# CDR edits in a nanobody against a bacterial VOC family protein

The target is a VOC family protein from Bacteria.

Target sequence: MAIVNTAKITPFLWFEKDGREAAEYYTSIFPGSRILSDNGMVTNFELSGQRMAILTAGPHHPFNDAISFYVDCRDQEEVDRYWDRFIDDGGTESMCGWLQDRYGVRWQLIPQALIRLTNDPDPARAKRVVGAMLRMKRIVVRDLEQAYKDPS

Starting nanobody, numbered sequentially along the chain: QVQLQESGGGLVQAGGSLRLSCAASGNISSFLVVGWYRQAPGKEREFVAGILGSRLTFYADSVKGRFTISRDNAKNTVYLQMNSLKPEDTAVYYCAVGSYLGLYDPDYYDYWGQGTQVTVSS

The two are predicted to dock like this:
């Protein structure tokens, strides 16, 4: 096995409490994920190949919308699986594919179709897709495709 | 921290036109969404028109083709040009600005104006 270059930059999340439990939660959701180490304050883990760390250090730095984790979802099944998991576990929905999980971390669950359809060279089609997206919380690929095809 | 003040409302006959203005005390170009909503007596506020980012405009089906939203960032002012007015357009009109991707949902706007009455007589 070739030596995999360690990422120079690691997202490092400030948690009030239960950082190990949060890392276990996230690694249970995304494939190819695992806990790497934990010393009671710092939990190192990997989410689908992305190195991550959590510092468990009290309620001093709450999460906000300034940083989010963008999840590249293949299709509607993948969007629905991750969305339902986060929401059923105590997360809160927001618009346009955004949610915050039960710890307040922000996620974007975005199907590849949204990126493809909004990058269409026809600005009228792209605008209709954006208009449809703006009415959604969870992204619904079928409705994006309908907006793309149906002028008006 | 941002105050919005609508003006330009009034009484107009059906088929007429009005231009609403919304003056902001702060920099409106810093907001992701700018919108106009309206509320008729006994009804909930409903979306009329909005701008996402710098120039993407969207309209409620009931006003599409008749109303035009615009803004002048130098004057910190948002406009709603209302043509071919109908009695159904009678409402208090509110401008709003927000920092979230929620153009069509009033809960996602950060600041609201006081409203200006538009009355369209038959």
């Amino acid at each position: 096995m070739a030596i995999v270059n360690t990422a120079k930059i690691t997202p490092f999340l400030w948690f009030e409490k239960d950082g190990r439990e949060a890392a276990e939660y996230y690694t249970s959701i995304f494939p190819g994920s695992r806990i790497l180490s934990d010393n009671g304050m710092v939990t190192n883990f990997e989410l689908s190949g992305q190195r991550m760390a959590i510092l468990t250090a009290g309620p001093h730095h709450p999460f906000n919308d300034a940083i989010s984790f963008y999840v590249d979802c293949r299709d509607q099944e993948e969007v629905d699986r991750y969305w339902d998991r986060f929401i059923d576990d105590g997360g809160t929905e927001s618009m346009c594919g955004w949610l915050q999980d039960r710890y307040g971390v922000r996620w974007q669950l975005i199907p590849q179709a949204l990126i493809r359809l909004t990058n269409d060279p026809d600005p009228a089609r792209a605008k209709r897709v954006v208009g449809a997206m703006l009415r959604m919380k969870r992204i619904v690929v079928r409705d994006l495709e309908q907006a793309y095809k149906d002028p008006s | 921290q941002v105050q919005l003040q609508e003006s330009g409302g009034g009484l107009v006959q059906a088929g007429g036109s009005l231009r609403l203005s919304c003056a902001a005390s702060g920099n409106i170009s810093s907001f992701l969404v700018v919108g106009w909503y309206r509320q008729a007596p006994g009804k909930e506020r409903e979306f009329v028109a909005g701008i996402l980012g710098s120039r993407l405009t969207f309209y409620a089906d009931s006003v599409k083709g008749r109303f035009t939203i615009s803004r002048d960032n130098a004057k910190n002012t948002v406009y709603l040009q209302m043509n071919s007015l109908k009695p159904e357009d009678t409402a208090v009109y509110y401008c709003a600005v927000g920092s979230y991707l929620g153009l069509y949902d009033p809960d996602y706007y950060d600041y609201w104006g006081q409203g200006t009455q538009v009355t369209v007589s038959s």

Structures and outcomes alike are computed here; none of them is a measured affinity.

## Tyr104→Glu with Tyr108→Ser

This mutant replaces two CDR3 tyrosines of the binder, Tyr104 with Glu and Tyr108 with Ser. The interaction between the target and the double variant is predicted to suffer badly. In the parent sequence, Tyr104 lies against Leu134 and Arg135 on a target helix, while Tyr108 covers Met95 on a strand. The model gives no reliable placement for either new side chain, so their contacts remain unknown. A plausible reason for the loss is that two aromatic surfaces give way to a charged and a small polar group, but the mutant cannot apportion the damage. The starting nanobody remains the parent sequence.

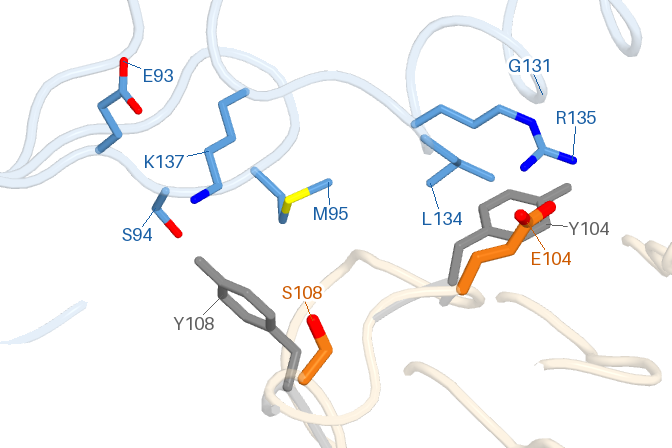
Tyr104→Glu and Tyr108→Ser laid onto the earlier design's pose, with the old side chains in gray, the new ones in orange and target residues including Met95, Leu134 and Arg135 in blue. Only one of the repeated predictions is pictured each time, with dashes for its possible hydrogen bonds; some don't hold up in repeat predictions, and the text doesn't count them.

## Tyr104→Trp

Here a single edit exchanges Tyr104 of CDR3 for another aromatic residue, Trp. Under Tyr104→Trp, binding to the target is predicted to be much worse. Tyr104 packs against Leu134 and Arg135 of the target; where Trp would settle is not confidently modelled. Since aromaticity is kept, its loss cannot be the cause. The greater bulk of Trp may simply fit poorly in the space that Tyr occupies. The parent sequence is unchanged.

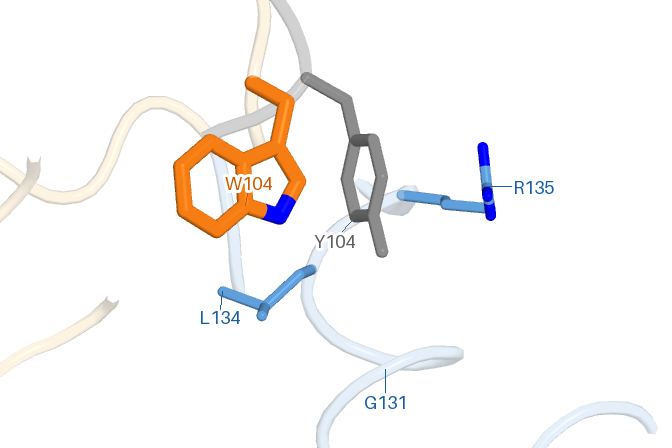
Tyr104→Trp laid onto the earlier design's pose, with target residues Gly131, Leu134 and Arg135.

## Phe58→Gln with Tyr104→Asp

This mutant joins a CDR2 edit, Phe58→Gln, to a CDR3 edit, Tyr104→Asp. The combined change is predicted to hurt binding severely. Phe58 of the parent sequence rests on Lys127, Gly131 and Leu134, and Tyr104 sits beside it on Leu134 and Arg135. Neither replacement has a dependable pose. Both edits trade an aromatic ring for a polar or charged group at a partly greasy helix surface, which probably costs packing, although the two effects cannot be separated. The parent sequence stands.

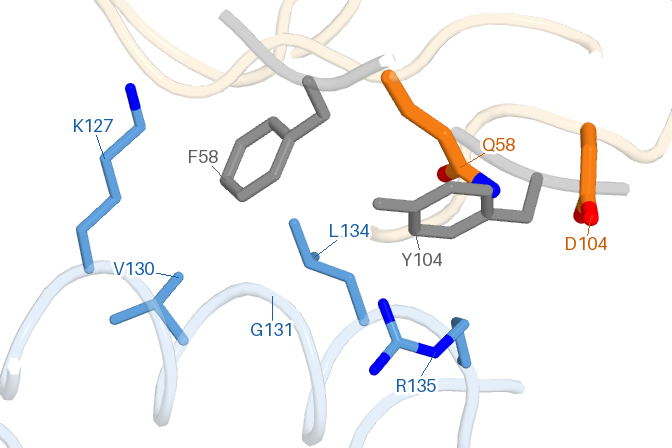
Phe58→Gln and Tyr104→Asp, with target residues Lys127, Val130, Gly131, Leu134 and Arg135.

## Phe58→Tyr with Tyr100→Trp

Phe58 in CDR2 becomes Tyr, and Tyr100 in CDR3 becomes Trp. Phe58→Tyr and Tyr100→Trp, when placed together in the parent sequence, shift predicted binding to the target strongly in its favor. Tyr58 keeps the packing on Lys127, Gly131 and Leu134, and its side chain adds a hydrogen bond to the backbone of Lys127. Tyr100 made only slight contact with Asp65, whereas Trp100 packs on Asp65, Met95 and Trp98 and hydrogen-bonds to Ser94. Elsewhere, the binder's Leu56 now packs on Lys127. The added hydroxyl at 58 and the larger aromatic surface at 100 both plausibly contribute; their shares are unresolved. Both edits are carried forward in the new parent sequence.

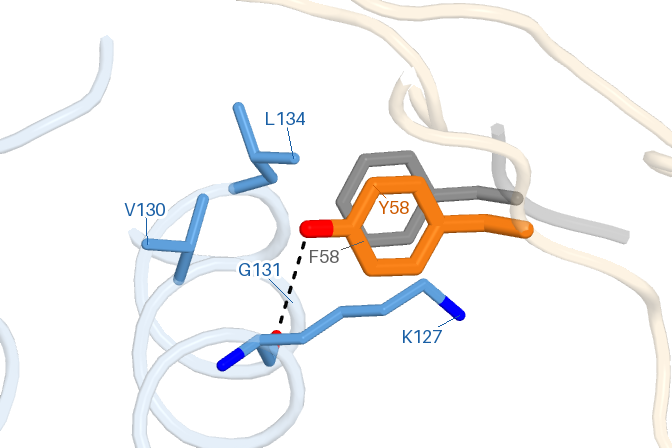
Phe58→Tyr, with target residues Lys127, Val130, Gly131 and Leu134.

## Gly102→Ser

The next edit adds a small polar side chain to CDR3, Gly102→Ser. The interaction between the target and the Gly102→Ser variant is predicted to suffer. Gly102 only grazes the target's Met95; Ser102 grazes Met95 and Leu134, a negligible gain. Away from the edit, the binder's Lys64 loses its hydrogen bond to the backbone of the target's Ser152. That loss may account for part of the decline, though the contacts do not show how the edit would cause it. Gly102 stays in the parent sequence.

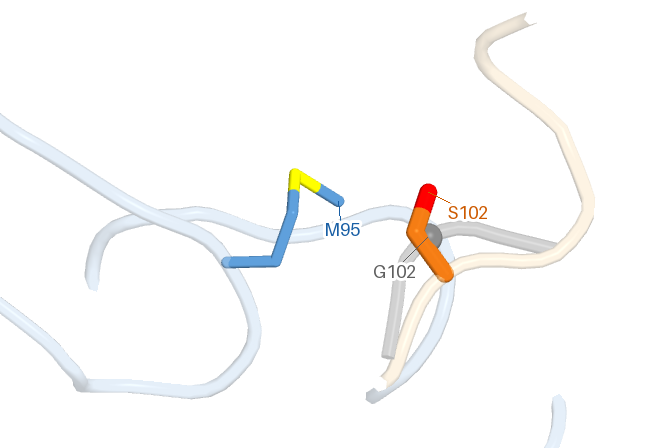
Gly102→Ser, with target residue Met95.

## Leu101→Ile with Tyr104→Met

Two CDR3 residues change together: Leu101 to Ile and Tyr104 to Met. Under this pair of edits, binding to the target is predicted to be far worse. The listed contacts nevertheless survive. Position 101 still packs on Cys96, and position 104 still packs on Leu134 and Arg135. The contacts therefore do not explain the result. Met can cover a greasy surface but lacks the ring and hydroxyl of Tyr, which may matter here; the accompanying Ile prevents a firm assignment. The parent sequence is retained.

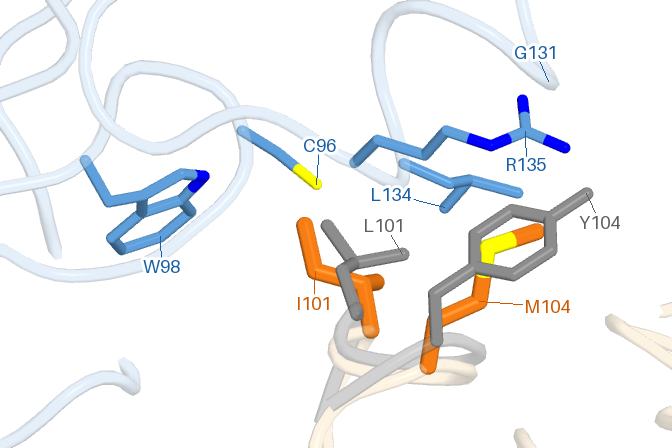
Leu101→Ile and Tyr104→Met, with target residues Cys96, Trp98, Gly131, Leu134 and Arg135.

## Thr57→Ile with Tyr108→Glu

This mutant places Ile at position 57 of CDR2 and Glu at position 108 of CDR3. The double change is predicted to help binding. The backbone of residue 57 hydrogen-bonds to the target's Lys127 before and after, as expected for a contact that does not depend on the side chain. Position 108 still packs on Met95, despite exchanging a ring for a charged chain. The one listed gain is elsewhere: the binder's Leu101 now reaches Trp98 as well as Cys96. This extra nonpolar contact may help, but neither edit can be credited alone. Ile57 and Glu108 both enter the new parent sequence.

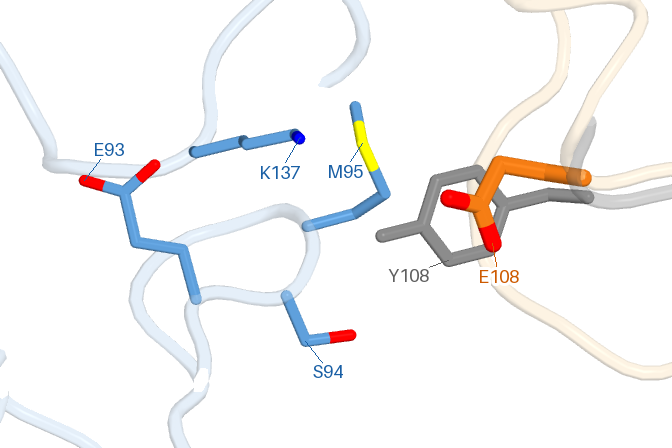
Tyr108→Glu, with target residues Glu93, Ser94, Met95 and Lys137.

## Ile57→Thr with Tyr104→Leu

Position 57 returns to Thr while Tyr104 becomes Leu. Ile57→Thr and Tyr104→Leu, when placed in the parent sequence, shift predicted binding to the target sharply in the unfavorable direction. In the parent sequence, the backbone of Ile57 bonds to Lys127 and Tyr104 packs on Leu134 and Arg135; neither new residue is placed with confidence. Leu is nonpolar but has no aromatic ring, so it may cover the helix less well than Tyr. The simultaneous reversal at 57 leaves that inference open. Ile57 and Tyr104 remain.

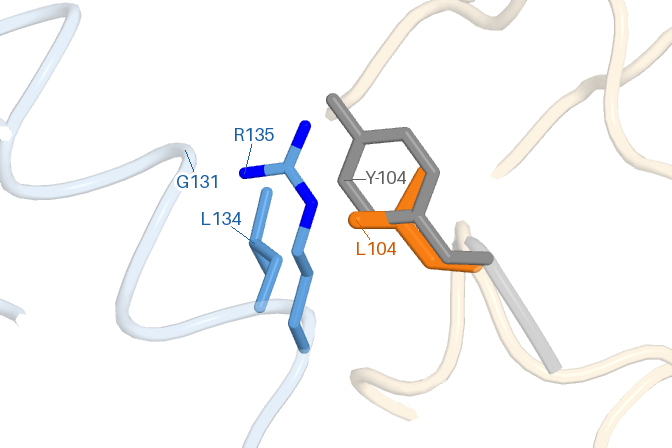
Tyr104→Leu, with target residues Gly131, Leu134 and Arg135.

## Leu103→Phe

A single CDR3 edit enlarges Leu103 to Phe. The interaction between the target and the Leu103→Phe variant is predicted to suffer. Leu103 makes only marginal contact with the target's Leu134, whereas Phe103 packs on it properly. More contact thus accompanies a poorer prediction. The bulkier ring may impose a cost on its surroundings that the local gain does not repay, but the contacts themselves do not reveal one. Leu103 is kept in the parent sequence.

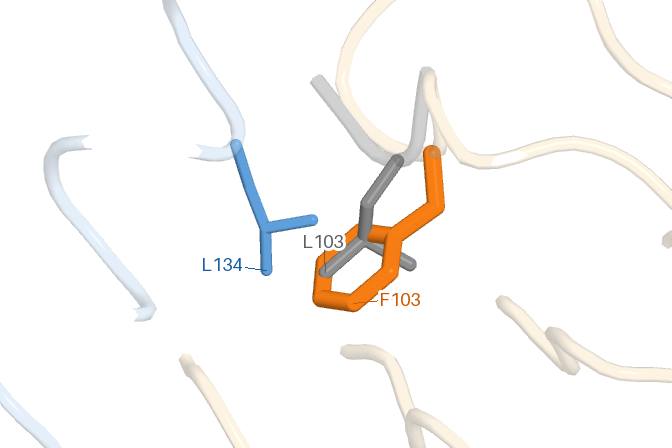
Leu103→Phe, with target residue Leu134.

## Tyr58→Phe with Leu101→Glu

Here Tyr58 of CDR2 loses its hydroxyl by reverting to Phe, and Leu101 of CDR3 becomes Glu. Under these edits, binding to the target is predicted to be much worse. Tyr58 packs on Lys127, Gly131 and Leu134 and bonds to the backbone of Lys127, while Leu101 covers Cys96 and Trp98. The new side chains have no trustworthy pose. A negative charge in place of a nonpolar chain beside Cys96 and Trp98 is probably unfavorable, yet the loss at 58 is confounded with it. Neither edit is carried forward.

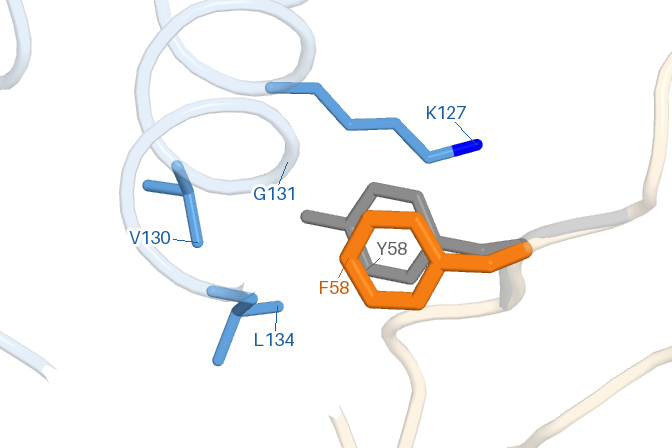
Tyr58→Phe laid onto the earlier design's pose, with target residues Lys127, Val130, Gly131 and Leu134.

## Leu52→Ile with Leu103→Ile

Leu52 in CDR2 and Leu103 in CDR3 both become Ile. The paired change is predicted to hurt binding severely. Ile52 still packs on the target's Leu134, and Ile103 still touches that residue only lightly. The recorded loss is indirect, as the binder's Leu101 no longer packs on Trp98. Ile has the same size as Leu but branches closer to the backbone, so a difference in shape may disturb the fit. Which position is responsible remains unknown, and both leucines stay.

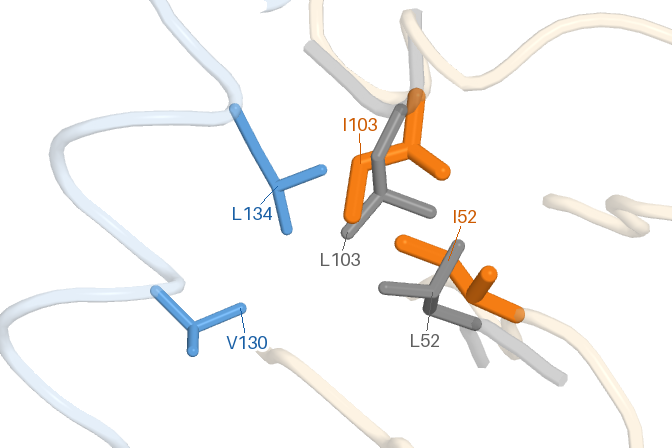
Leu52→Ile and Leu103→Ile, with target residues Val130 and Leu134.

## Leu101→Phe with Tyr104→Val

This mutant enlarges one CDR3 residue, Leu101→Phe, and shrinks another, Tyr104→Val. The two edits, when placed in the parent sequence, shift predicted binding to the target heavily in the unfavorable direction. Leu101 packs on Cys96 and Trp98, and Tyr104 on Leu134 and Arg135; the model cannot settle either replacement. Val is much smaller than Tyr and probably leaves part of the helix surface uncovered, while Phe may be too bulky at 101. The parent sequence is not altered.

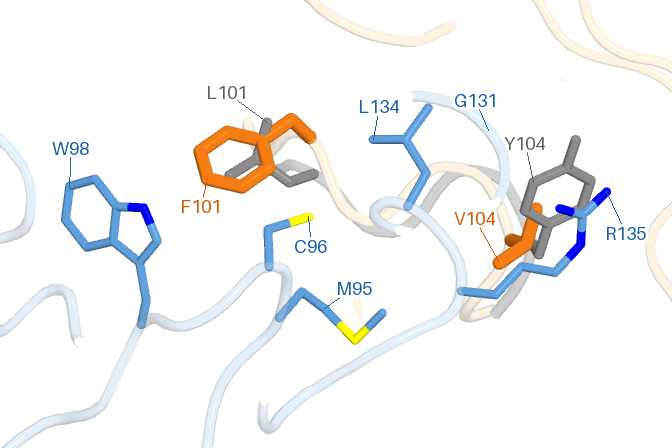
Leu101→Phe and Tyr104→Val, with target residues Met95, Cys96, Trp98, Gly131, Leu134 and Arg135.

## Tyr58→Glu with Tyr104→Gln

Two tyrosines facing the target helix are replaced, Tyr58 by Glu and Tyr104 by Gln. The interaction between the target and this variant is predicted to suffer greatly. Tyr58 supplies packing on Lys127, Gly131 and Leu134 plus a side-chain hydrogen bond to the backbone of Lys127; Tyr104 packs on Leu134 and Arg135. No firm pose emerges for Glu58 or Gln104. Losing both rings is the likeliest common cause, even though Glu could in principle attract Lys127. Both tyrosines are retained.

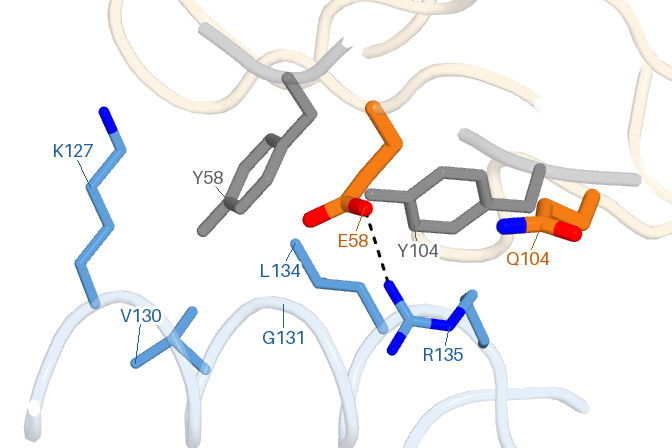
Tyr58→Glu and Tyr104→Gln, with target residues Lys127, Val130, Gly131, Leu134 and Arg135.

## Leu52→Val with Leu101→Thr

Leu52 of CDR2 is shortened to Val, and Leu101 of CDR3 becomes Thr. Under this combination, binding to the target is predicted to be far worse. The parent residues pack on Leu134 and on Cys96 and Trp98, respectively, and the replacements are not modelled confidently. Both are smaller, and Thr is also more polar, so reduced nonpolar coverage is a reasonable inference. The mutant does not divide the loss between the sites. Both leucines remain in the parent sequence.

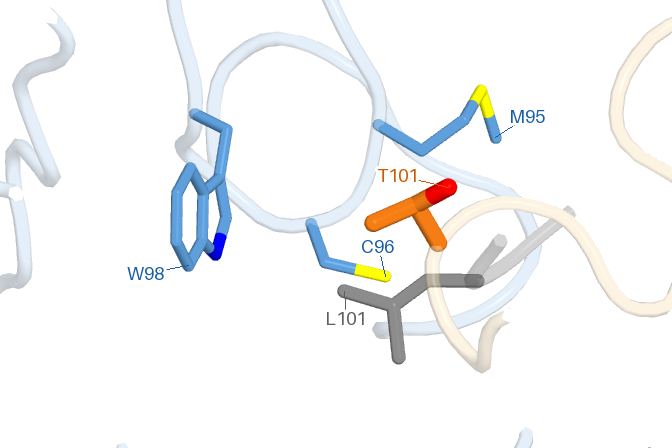
Leu101→Thr, with target residues Met95, Cys96 and Trp98.

## Tyr58→Phe with Leu101→Pro

Tyr58 again becomes Phe, this time alongside Leu101→Pro. The combined change is predicted to hurt binding severely. Phe58 keeps the packing on Lys127, Gly131 and Leu134 but loses the hydrogen bond to the backbone of Lys127. Pro101 still packs on Cys96 but no longer on Trp98. The missing hydroxyl and the reduced nonpolar contact both offer plausible reasons, without showing which dominates. The parent sequence keeps Tyr58 and Leu101.

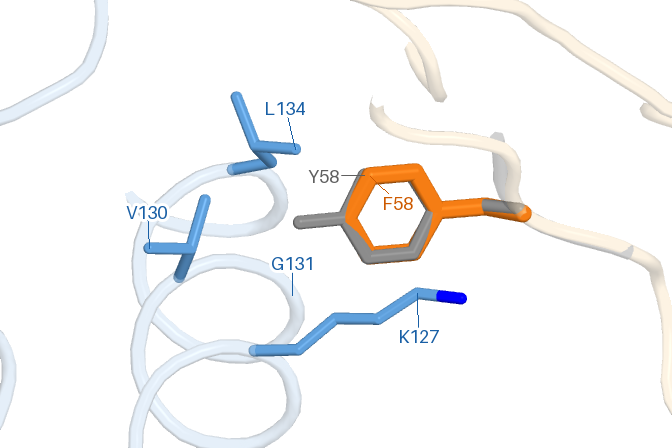
Tyr58→Phe beside target residues Lys127, Val130, Gly131 and Leu134, in the variant that also carries Leu101→Pro.

## Tyr58→Phe with Tyr104→Phe

Both helix-facing tyrosines become Phe, which preserves their rings and removes their hydroxyls. Tyr58→Phe and Tyr104→Phe, when placed in the parent sequence, shift predicted binding to the target unfavorably. Phe58 retains its packing but not its hydrogen bond to the backbone of Lys127. Phe104 keeps Leu134 and Arg135 and adds contact with Gly131. The extra packing evidently does not compensate, and the lost hydrogen bond at 58 is a likely contributor. The parent sequence again keeps both tyrosines.

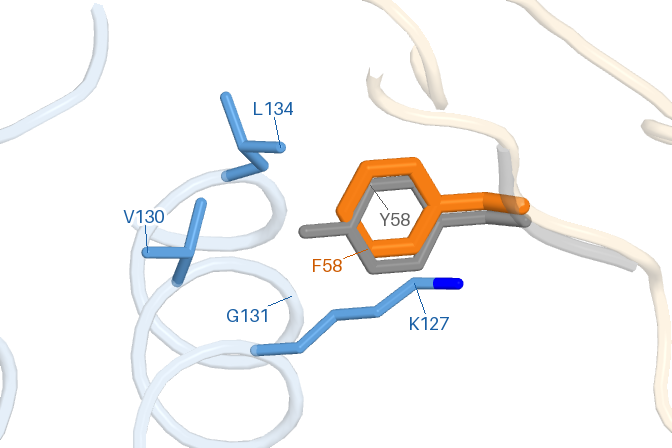
Tyr58→Phe beside target residues Lys127, Val130, Gly131 and Leu134, in the variant that also carries Tyr104→Phe.

## Leu52→Phe

A single CDR2 edit replaces Leu52 with the larger, aromatic Phe. The interaction between the target and the Leu52→Phe variant is predicted to benefit. Leu52 packs on the target's Leu134; Phe52 keeps that contact and extends to Val130 on the same helix. The wider nonpolar surface probably explains the gain, and no second edit confuses the comparison. Phe52 joins the parent sequence.

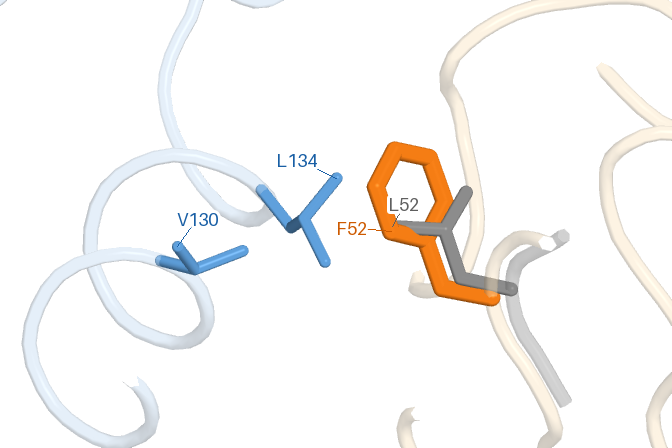
Leu52→Phe, with target residues Val130 and Leu134.

## The best design and what the target favors

The overall best design is this last one, which carries Phe52, Ile57, Tyr58, Trp100 and Glu108. It is predicted to be far better than the starting nanobody, with a confidently modelled interface.

Final sequence: QVQLQESGGGLVQAGGSLRLSCAASGNISSFLVVGWYRQAPGKEREFVAGIFGSRLIYYADSVKGRFTISRDNAKNTVYLQMNSLKPEDTAVYYCAVGSWLGLYDPDEYDYWGQGTQVTVSS

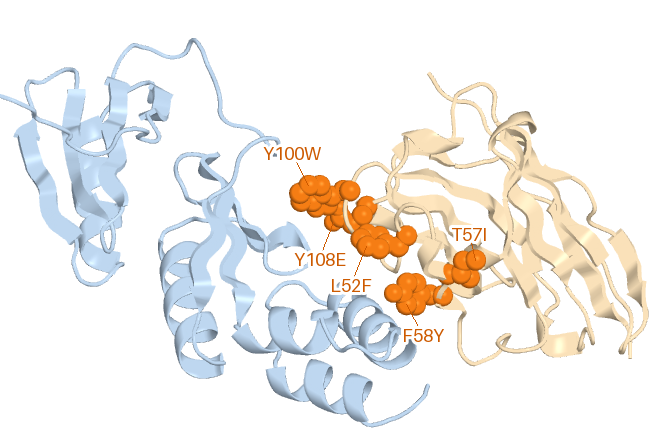
The whole final complex, with the target in pale blue, the binder in pale orange and the side chains that differ from the start as orange spheres.

The predictions favor a binder that covers the target helix from Lys127 to Arg135 with aromatic side chains and meets the neighboring strand with a mainly nonpolar CDR3. At position 52, a large nonpolar residue is preferred: Phe helps on its own, whereas Ile and Val appear only in losing pairs. At 58, Tyr combines packing on the helix with a hydrogen bond to its backbone. Every departure from Tyr58 is predicted to be worse, though always with a second edit.

Position 104 is the most exacting. Trp alone is strongly unfavorable, and all other replacements, including the conservative Phe, fail in pairs, so Tyr is best left in place. Leu101 likewise seems suited to Cys96 and Trp98; Ile, Phe, Thr, Pro and Glu all accompany large predicted losses, but never alone. Trp100 offers broad contact along the strand and a hydrogen bond to Ser94, with the caution that it arrived together with Tyr58.

Ile57 and Glu108 are favored as a pair, and their separate values are unknown. Glu108 shows that an acidic residue can be accommodated near Met95, while acids at 58, 101 and 104 occur only in strongly unfavorable mutants. Finally, the predictions advise against adding bulk at Leu103 or a side chain at Gly102: extra contact with the target does not by itself promise better binding.